# Reading a binding site on MCM7, one substitution at a time

Start with R47 of the target. It sits on an exposed loop beside G48 and R49, with R42 close by, so this edge of the site is rich in positive charge. Next to it lies a greasier surface made by F38, Y77, L80, V82 and I93. A binder has to satisfy both.

The target is MCM7 from Neognathae, possibly a single domain of it; MCM7 is a subunit of the helicase that unwinds DNA for replication. Everything below is computed, not measured: each interface is a model, each effect on binding is predicted from it, and whether any of these designs really binds is unknown.

Target sequence: ITDTHTGEALRLLEASRDSLKGDPEPSNRCPRPSEAIFGLLRELGGRGRQLPLPHALQVLGARGFTPGQVRAALAEYQALDVLQVNHNHITFI

The starting binder is a 90-residue bundle of helices. Helices 1 and 3 cover the surface just described, while helix 2 lies along the target's first helical stretch. Three binder aspartates, D19, D78 and D85, form salt bridges with the target's R49, R42 and R47.

Starting binder: SLNYKAVIRELRKIRIALDRNESILKNGASAGQRRRIRRDARRNLRIVRILMRLLRREIREHPDASPPPEIYLLVAEDIEEIIRDLLAQA

Each mutant below is compared with the working design, meaning the best one so far. As you read each question, try to answer it before going on.

## The greasy patch and the helix 2 edge

Would I8R, R57E and I71N, made together, be considered an affinity-maturing change? No, the trio is predicted to erode affinity severely, and the working design stays as it is. In that design, I8 on helix 1 rests against the target's D81, V82 and I93, and I71 on helix 3 sits among F38, Y77 and V82. R57, on helix 2, touches S19. The mutant yields no interface model reliable enough to read new contacts from. A likely reason is that two greasy side chains become charged or polar where the target is largely apolar, though the three substitutions can't be separated.

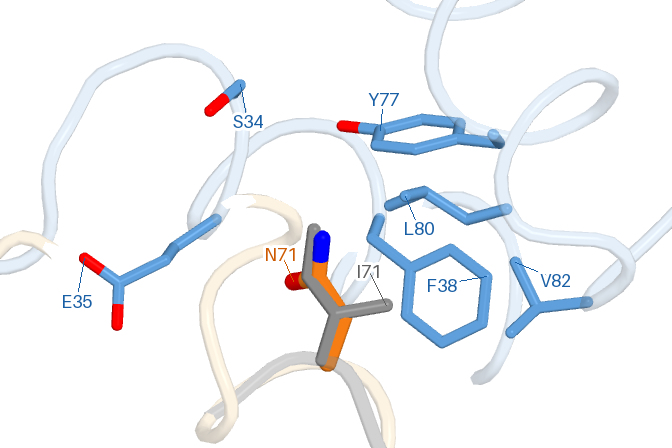
Close-up of I71N laid onto the earlier design's pose, with the old side chain gray, the new one orange and target residues blue, including F38, Y77, L80 and V82. Dashes in these pictures mark polar contacts in a single prediction; the description keeps to bonds found in a majority of the models.

If R43Q were made, would binding to the target suffer? No, it is predicted to hold about steady, and the substitution is not carried forward. R43, on helix 2, forms a salt bridge with the target's D3 and touches T6. Q43 gives up the salt bridge and hydrogen-bonds to T6 instead. Nearby, the binder's I47 gains contact with H5 and L54 with L13, while R9 loses its salt bridge with E8. These small gains and losses may simply offset one another.

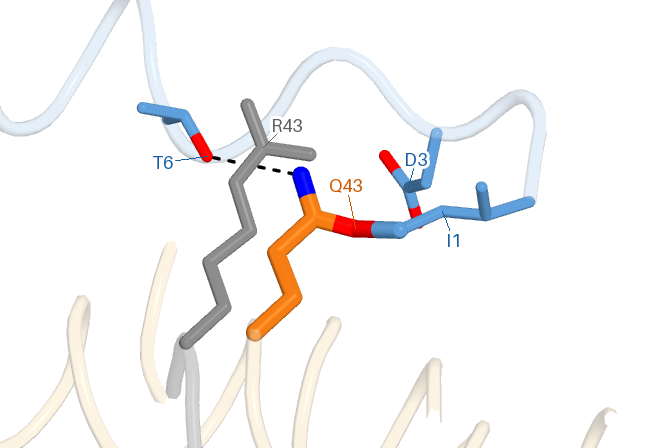
Close-up of R43Q beside the target's I1, D3 and T6.

How would N44A change the binder's engagement with the target? It is predicted to leave engagement essentially unchanged, so the working design keeps N44. This helix 2 residue only grazes the target's H5, and A44 has no lasting contact at all. Little was there to lose, which probably explains the result.

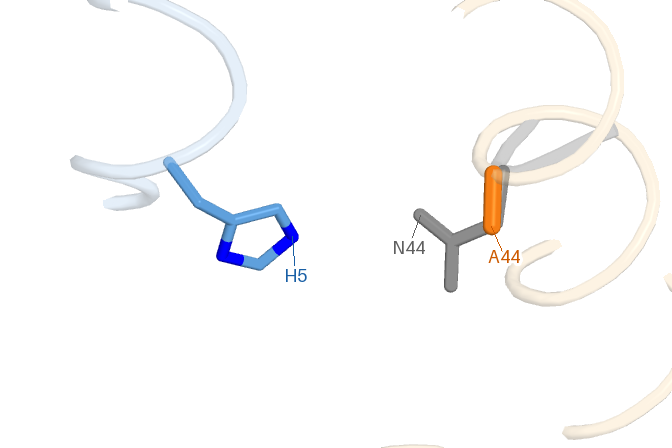
Close-up of N44A near the target's H5.

Does the R43K mutant represent an improvement in binding to the target? No; predicted binding is neither clearly better nor worse, and R43 remains. Lysine keeps the positive charge, yet the model shows no salt bridge with D3, only light contact with T2, D3 and T6. The binder's E10 also loses its contact with H5. Together with R43Q, this suggests that the salt bridge to D3 contributes little to predicted binding.

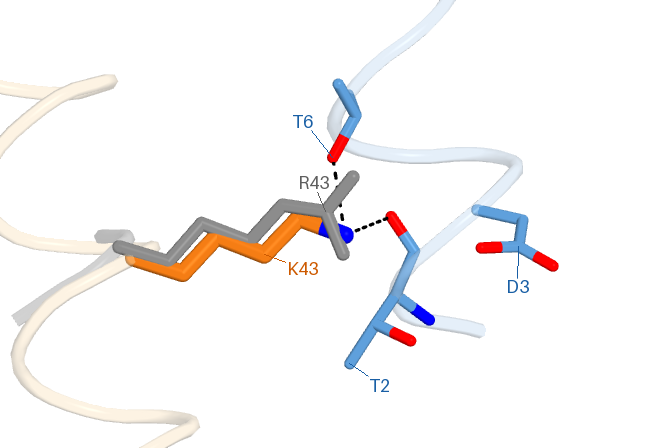
Close-up of R43K near the target's T2, D3 and T6.

## Helix 3 across F38 and R42

Would R57K, L74F and D78Y together be considered an affinity-maturing change? No, predicted affinity stays about flat, and none of the three is kept. K57 touches S19 just as R57 does. On helix 3, L74 lies against F38, and F74 extends that contact to G39. D78 gives up its salt bridge with R42 when it becomes Y78, which instead lies against R42 and R47 and hydrogen-bonds to the backbone of G48. The tyrosine's new contacts may make up for the lost charge pair, but the combination can't show which substitution does what.

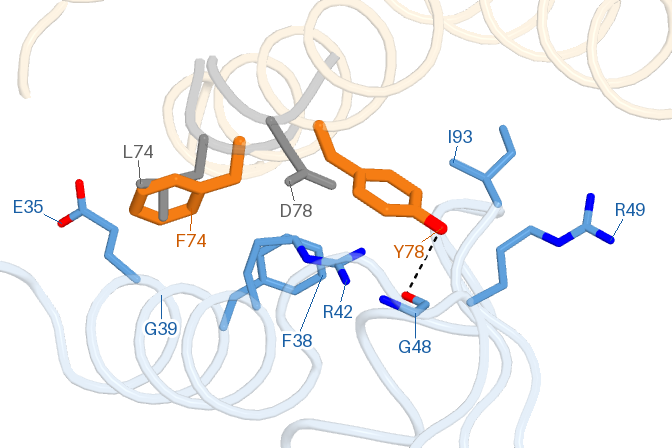
Close-up of L74F and D78Y near target residues including F38, G39, R42 and G48.

If D40S and E70V were made, would binding to the target suffer? No, it is predicted to hold about steady, and the working design is unchanged. D40, on helix 2, has no lasting target contact before or after. E70, on helix 3, forms salt bridges with the target's R29 and R32 but also sits close to the like-charged E35. V70 keeps only the contact with E35, while L54 elsewhere gains one with L13. Perhaps losing the attraction is balanced by losing the repulsion.

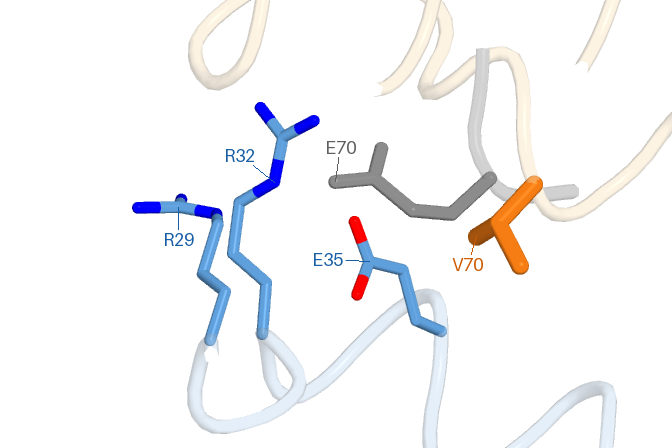
Close-up of E70V near the target's R29, R32 and E35.

How would I71T change the binder's engagement with the target? It is predicted to strengthen engagement, and T71 becomes part of the working design. This position faces the greasy patch from helix 3. T71 keeps the contacts with F38, Y77 and V82 and adds L80. The pose shifts as well: the binder's E81 gains a salt bridge with R47, while I8 loses V82, I50 loses L13, and A65 loses its backbone hydrogen bond to R32. One plausible reading is that threonine, smaller than isoleucine but still partly apolar, lets the helix settle better here.

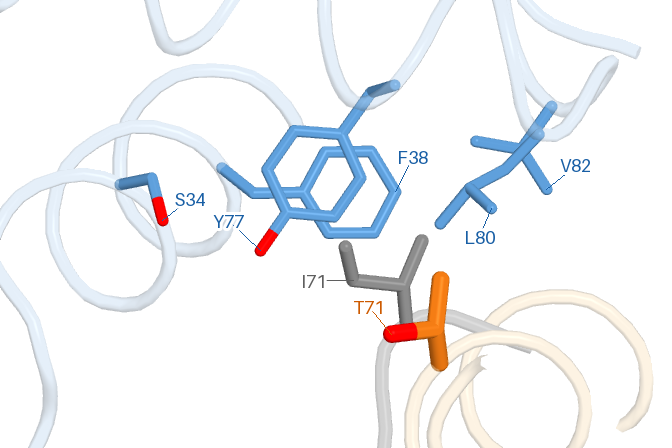
Close-up of I71T among target residues including F38, Y77, L80 and V82.

## The R47 end of helix 3 and its neighbors

Does the mutant carrying P68A and I82W represent an improvement in binding to the target? Yes, a predicted improvement, and both substitutions are carried forward. P68, at the start of helix 3, has no lasting contact in the working design, and A68 only grazes L80. Further along the helix, I82 barely reaches R47, whereas W82 lies firmly against it. In the shifted pose, the side chain of R15 gains a hydrogen bond to the backbone of G48, but I8 and R12 lose contacts with D81, and P67 loses L80. A broad aromatic ring suits an arginine side chain, which may explain the gain, though the pair is not separated here.

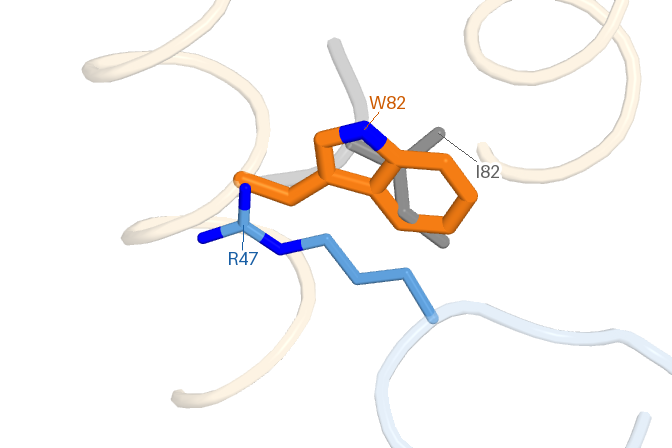
Close-up of I82W beside the target's R47.

Would R12Y and E22P together be considered an affinity-maturing change? No, the pair is predicted to erode affinity severely, and the working design stands. Both sit on helix 1. Y12 still touches I93, as R12 does, while P22 loses E22's faint contact with R47. The larger changes are elsewhere: the side chain of R15 loses its hydrogen bonds to the backbone of R47 and G48, and W82 comes away from R47. Proline tends to disrupt helices, so it may be partly responsible, but the pair leaves this open.

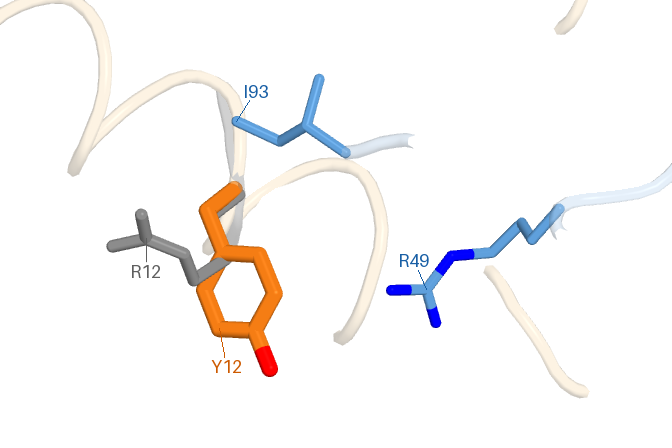
Close-up of R12Y, with the old binder laid onto the new pose, near the target's R49 and I93.

If T71K, V75L and W82E were made, would binding to the target suffer? Yes, it is predicted to suffer badly, and none of the three is kept. K71 gains salt bridges with the target's E35 and E76 but loses L80 and V82. L75 touches F38, V82 and I93, where V75 touches only V82. E82 has no lasting contact, so the tryptophan's hold on R47 is gone, R15 loses its hydrogen bonds to the loop backbone, and D85 loses its contact with R47. New charge pairs apparently don't make up for the loosened loop, although blame can't be divided among the three.

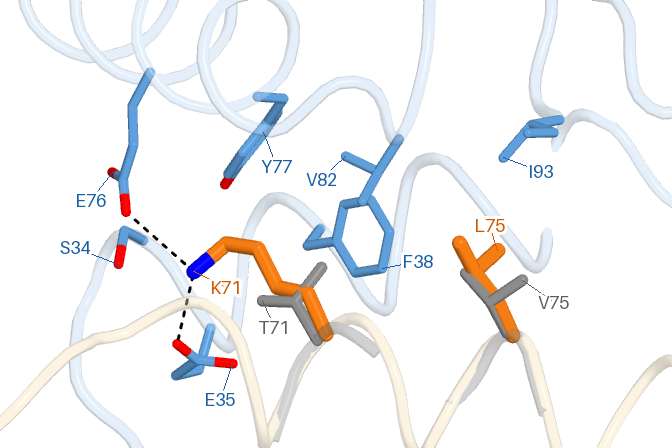
Close-up of T71K and V75L, with the old binder laid onto the new pose, near target residues including E35, F38, E76 and V82.

How would V75A and E81G together change the binder's engagement with the target? They are predicted to weaken it greatly, so V75 and E81 stay. V75, on helix 3, rests against V82; the smaller A75 only brushes I93. E81 has a faint contact with R47, and G81 has none. R15 exchanges its hydrogen bond to the backbone of G48 for one to the backbone of I93, and D85 loses contact with R47. Lost apolar surface at 75 may contribute, as may glycine's flexibility within a helix.

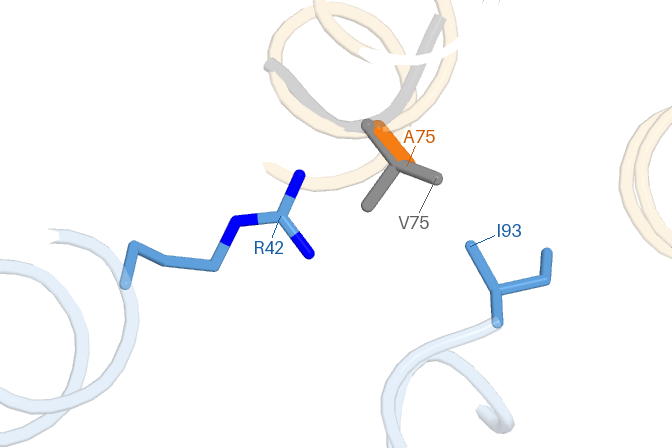
Close-up of V75A, with the old binder laid onto the new pose, near the target's R42 and I93.

Does the mutant with T71I, L74Q and V75I represent an improvement in binding to the target? No, it is predicted to be a severe regression, and the working design is kept. I71 retains F38, Y77 and V82 but loses L80, which Y72 loses too. Q74 hydrogen-bonds to R42, where L74 only grazes it, and I75 adds I93 to V82. With so many contacts kept or gained, the contacts alone don't explain the fall. Bulkier side chains at 71 and 75 may fit less well, but that is only a guess.

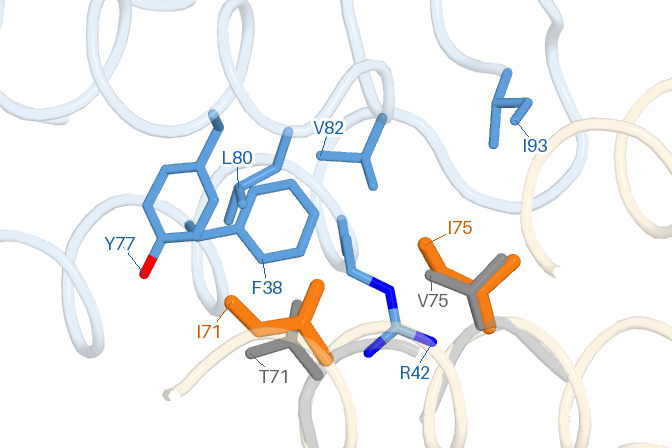
Close-up of T71I and V75I, with the old binder laid onto the new pose, near target residues including F38, Y77, L80 and V82.

## Helix 1 and the arginine loop

Would R12S and E22K together be considered an affinity-maturing change? No, the pair is predicted to erode affinity severely, and neither is adopted. S12 still touches I93, and K22 still lies faintly against R47. However, R15 loses its hydrogen bond to the backbone of G48 and ends up near the like-charged R42, while T71 loses Y77. Placing a positive lysine beside R47 is a plausible part of the problem, but R12S can't be ruled out.

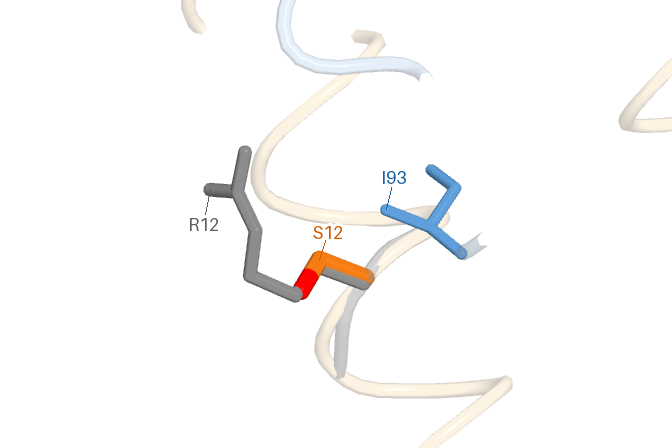
Close-up of R12S, with the old binder laid onto the new pose, near the target's I93.

If I8V, I16N and L74A were made, would binding to the target suffer? No, it is predicted to improve, and all three enter the working design. On helix 1, I8 only grazes L80, D81 and V82, while V8 sits more firmly against D81 and I93. I16 has no lasting contact, whereas N16 hydrogen-bonds to R49. On helix 3, A74 touches R42 as lightly as L74 does, and V75 now reaches F38. A polar side chain facing an arginine makes sense at 16, but the trio doesn't say which substitution matters most.

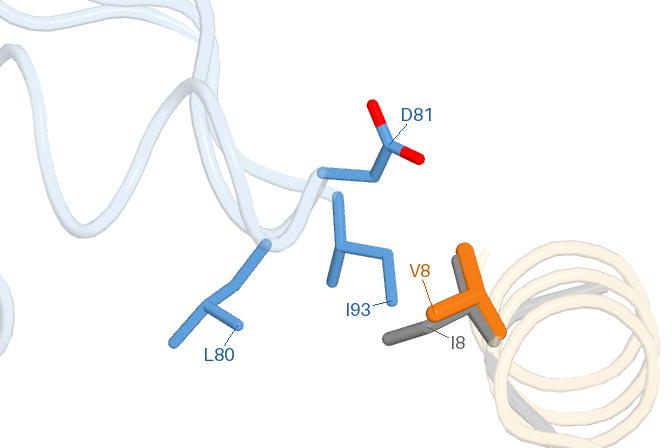
Close-up of I8V, with the old binder laid onto the new pose, near the target's L80, D81 and I93.

How would A74F change the binder's engagement with the target? It is predicted to weaken engagement, plainly though not drastically, so A74 stays. F74 contacts F38, G39 and R42, where A74 only brushes R42. R15 also gains contact with I93, including a hydrogen bond to its backbone, and V75 gains R42. More contact comes with worse predicted binding, which the contacts don't explain; the large ring may be crowding the helix here.

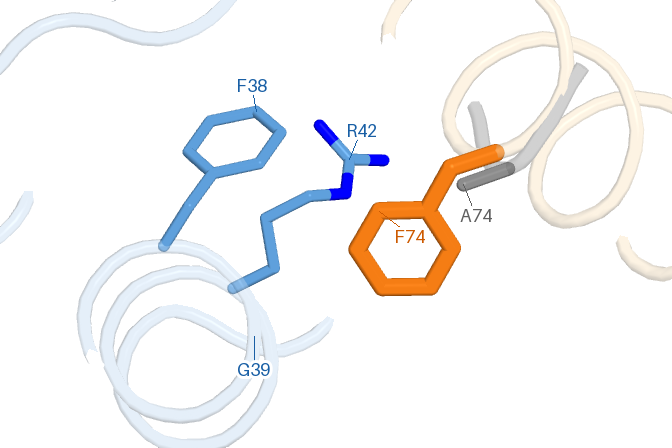
Close-up of A74F near the target's F38, G39 and R42.

Does the mutant with R15I, A68P and W82F represent an improvement in binding to the target? No, it is predicted to be a severe regression, and nothing is carried forward. R15, on helix 1, hydrogen-bonds through its side chain to the backbone of R47 and G48, despite sitting near the like-charged R49. I15 still touches R49 but cannot form those bonds, and N16 loses its own to R49. P68 grazes L80 as A68 does, and F82 still lies against R47. The lost polar contacts are a reasonable suspect, although the three substitutions come together.

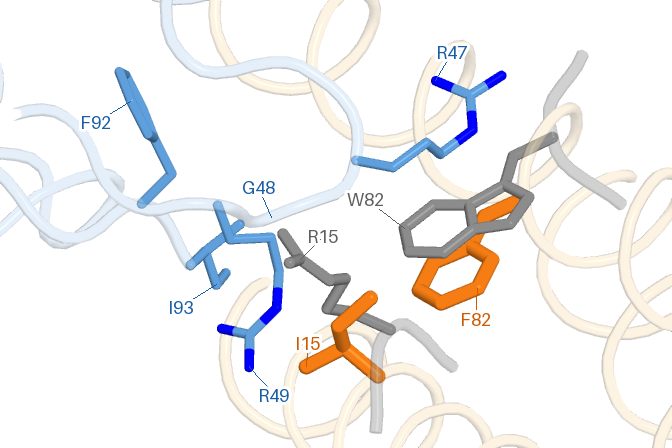
Close-up of R15I and W82F near target residues including R47, G48 and R49.

Would R57K be considered an affinity-maturing change? No, predicted affinity stays about flat, and R57 remains. In the present pose this helix 2 residue has no lasting target contact, and neither does K57. The pose shifts somewhat, and R15 gains a hydrogen bond to the backbone of I93. Exchanging one positive side chain for another away from the interface would be expected to matter little.

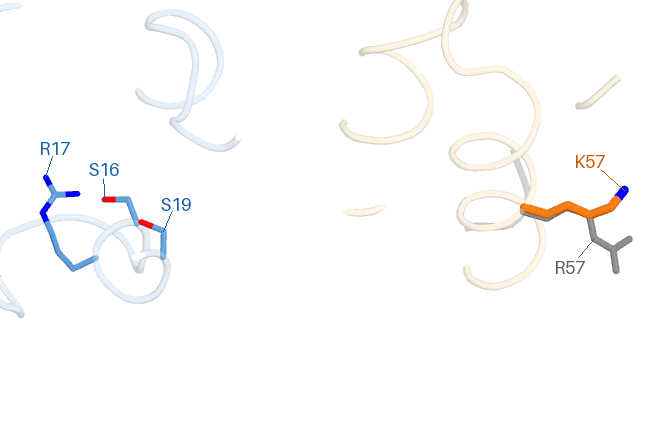
Close-up of R57K near the target's S16, R17 and S19.

If W82E were made, would binding to the target suffer? Yes, it is predicted to suffer badly, and W82 is kept. E82 still touches R47, and its negative charge might seem welcome there. But R15 turns from the backbone of R47 and G48 to that of I93. With this substitution made alone, the fall belongs to position 82, and the likely loss is the tryptophan's broad aromatic surface, which glutamate cannot replace.

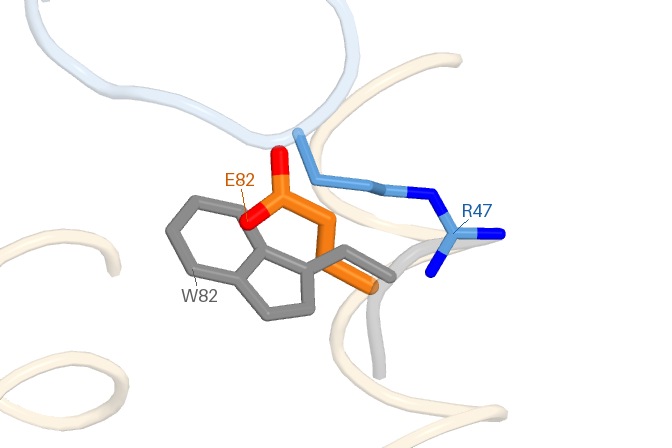
Close-up of W82E beside the target's R47.

## The whole interface

The best design overall is the one that gained N16, V8 and A74, on top of T71, A68 and W82. It is predicted to bind far better than the starting binder.

Final binder: SLNYKAVVRELRKIRNALDRNESILKNGASAGQRRRIRRDARRNLRIVRILMRLLRREIREHPDASPAPETYLAVAEDIEEWIRDLLAQA

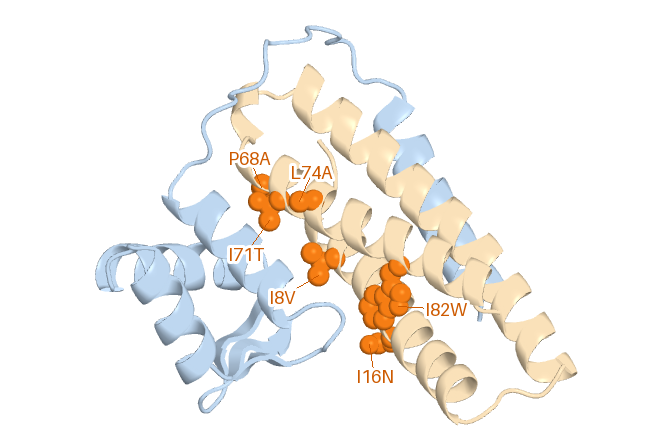
The whole final complex, with the target pale blue, the binder pale orange, and the side chains that differ from the start shown as orange spheres.

## What this target wants from a binder

The predictions favor a binder that holds the arginine loop and the greasy patch together, using helices 1 and 3. At position 82, facing R47, they favor tryptophan: glutamate alone is much worse, despite its charge. Phenylalanine there has appeared only in a losing combination, so its own effect is unknown. D85, D78 and D19 pair with R47, R42 and R49 in the final model. That is sensible chemistry, but D19 and D85 were never varied, and replacing D78 within a trio left the prediction flat. R15 and N16 add hydrogen bonds around the loop, and mutants that disturb R15's bonds to the loop backbone often fare badly.

On the greasy patch, position 71 favors a small, partly apolar threonine over isoleucine, as the single substitution shows. Asparagine and lysine there appear only in losing groups. Valine suits position 75, between F38, V82 and I93; alanine, leucine and isoleucine all come with large predicted losses, but never alone. Position 8 seems to want a modest apolar side chain, and Y72 contributes through L80 and V82. Position 74 is best kept small in the final setting, since phenylalanine makes more contact yet is predicted to bind less well.

The predictions advise against disturbing helix 1 at positions 12 and 22, with the caution that those two were only changed together. They also suggest spending little effort on positions 43, 44 and 57 of helix 2, where single substitutions barely matter. Above all, a longer list of contacts is not by itself a sign of a better binder.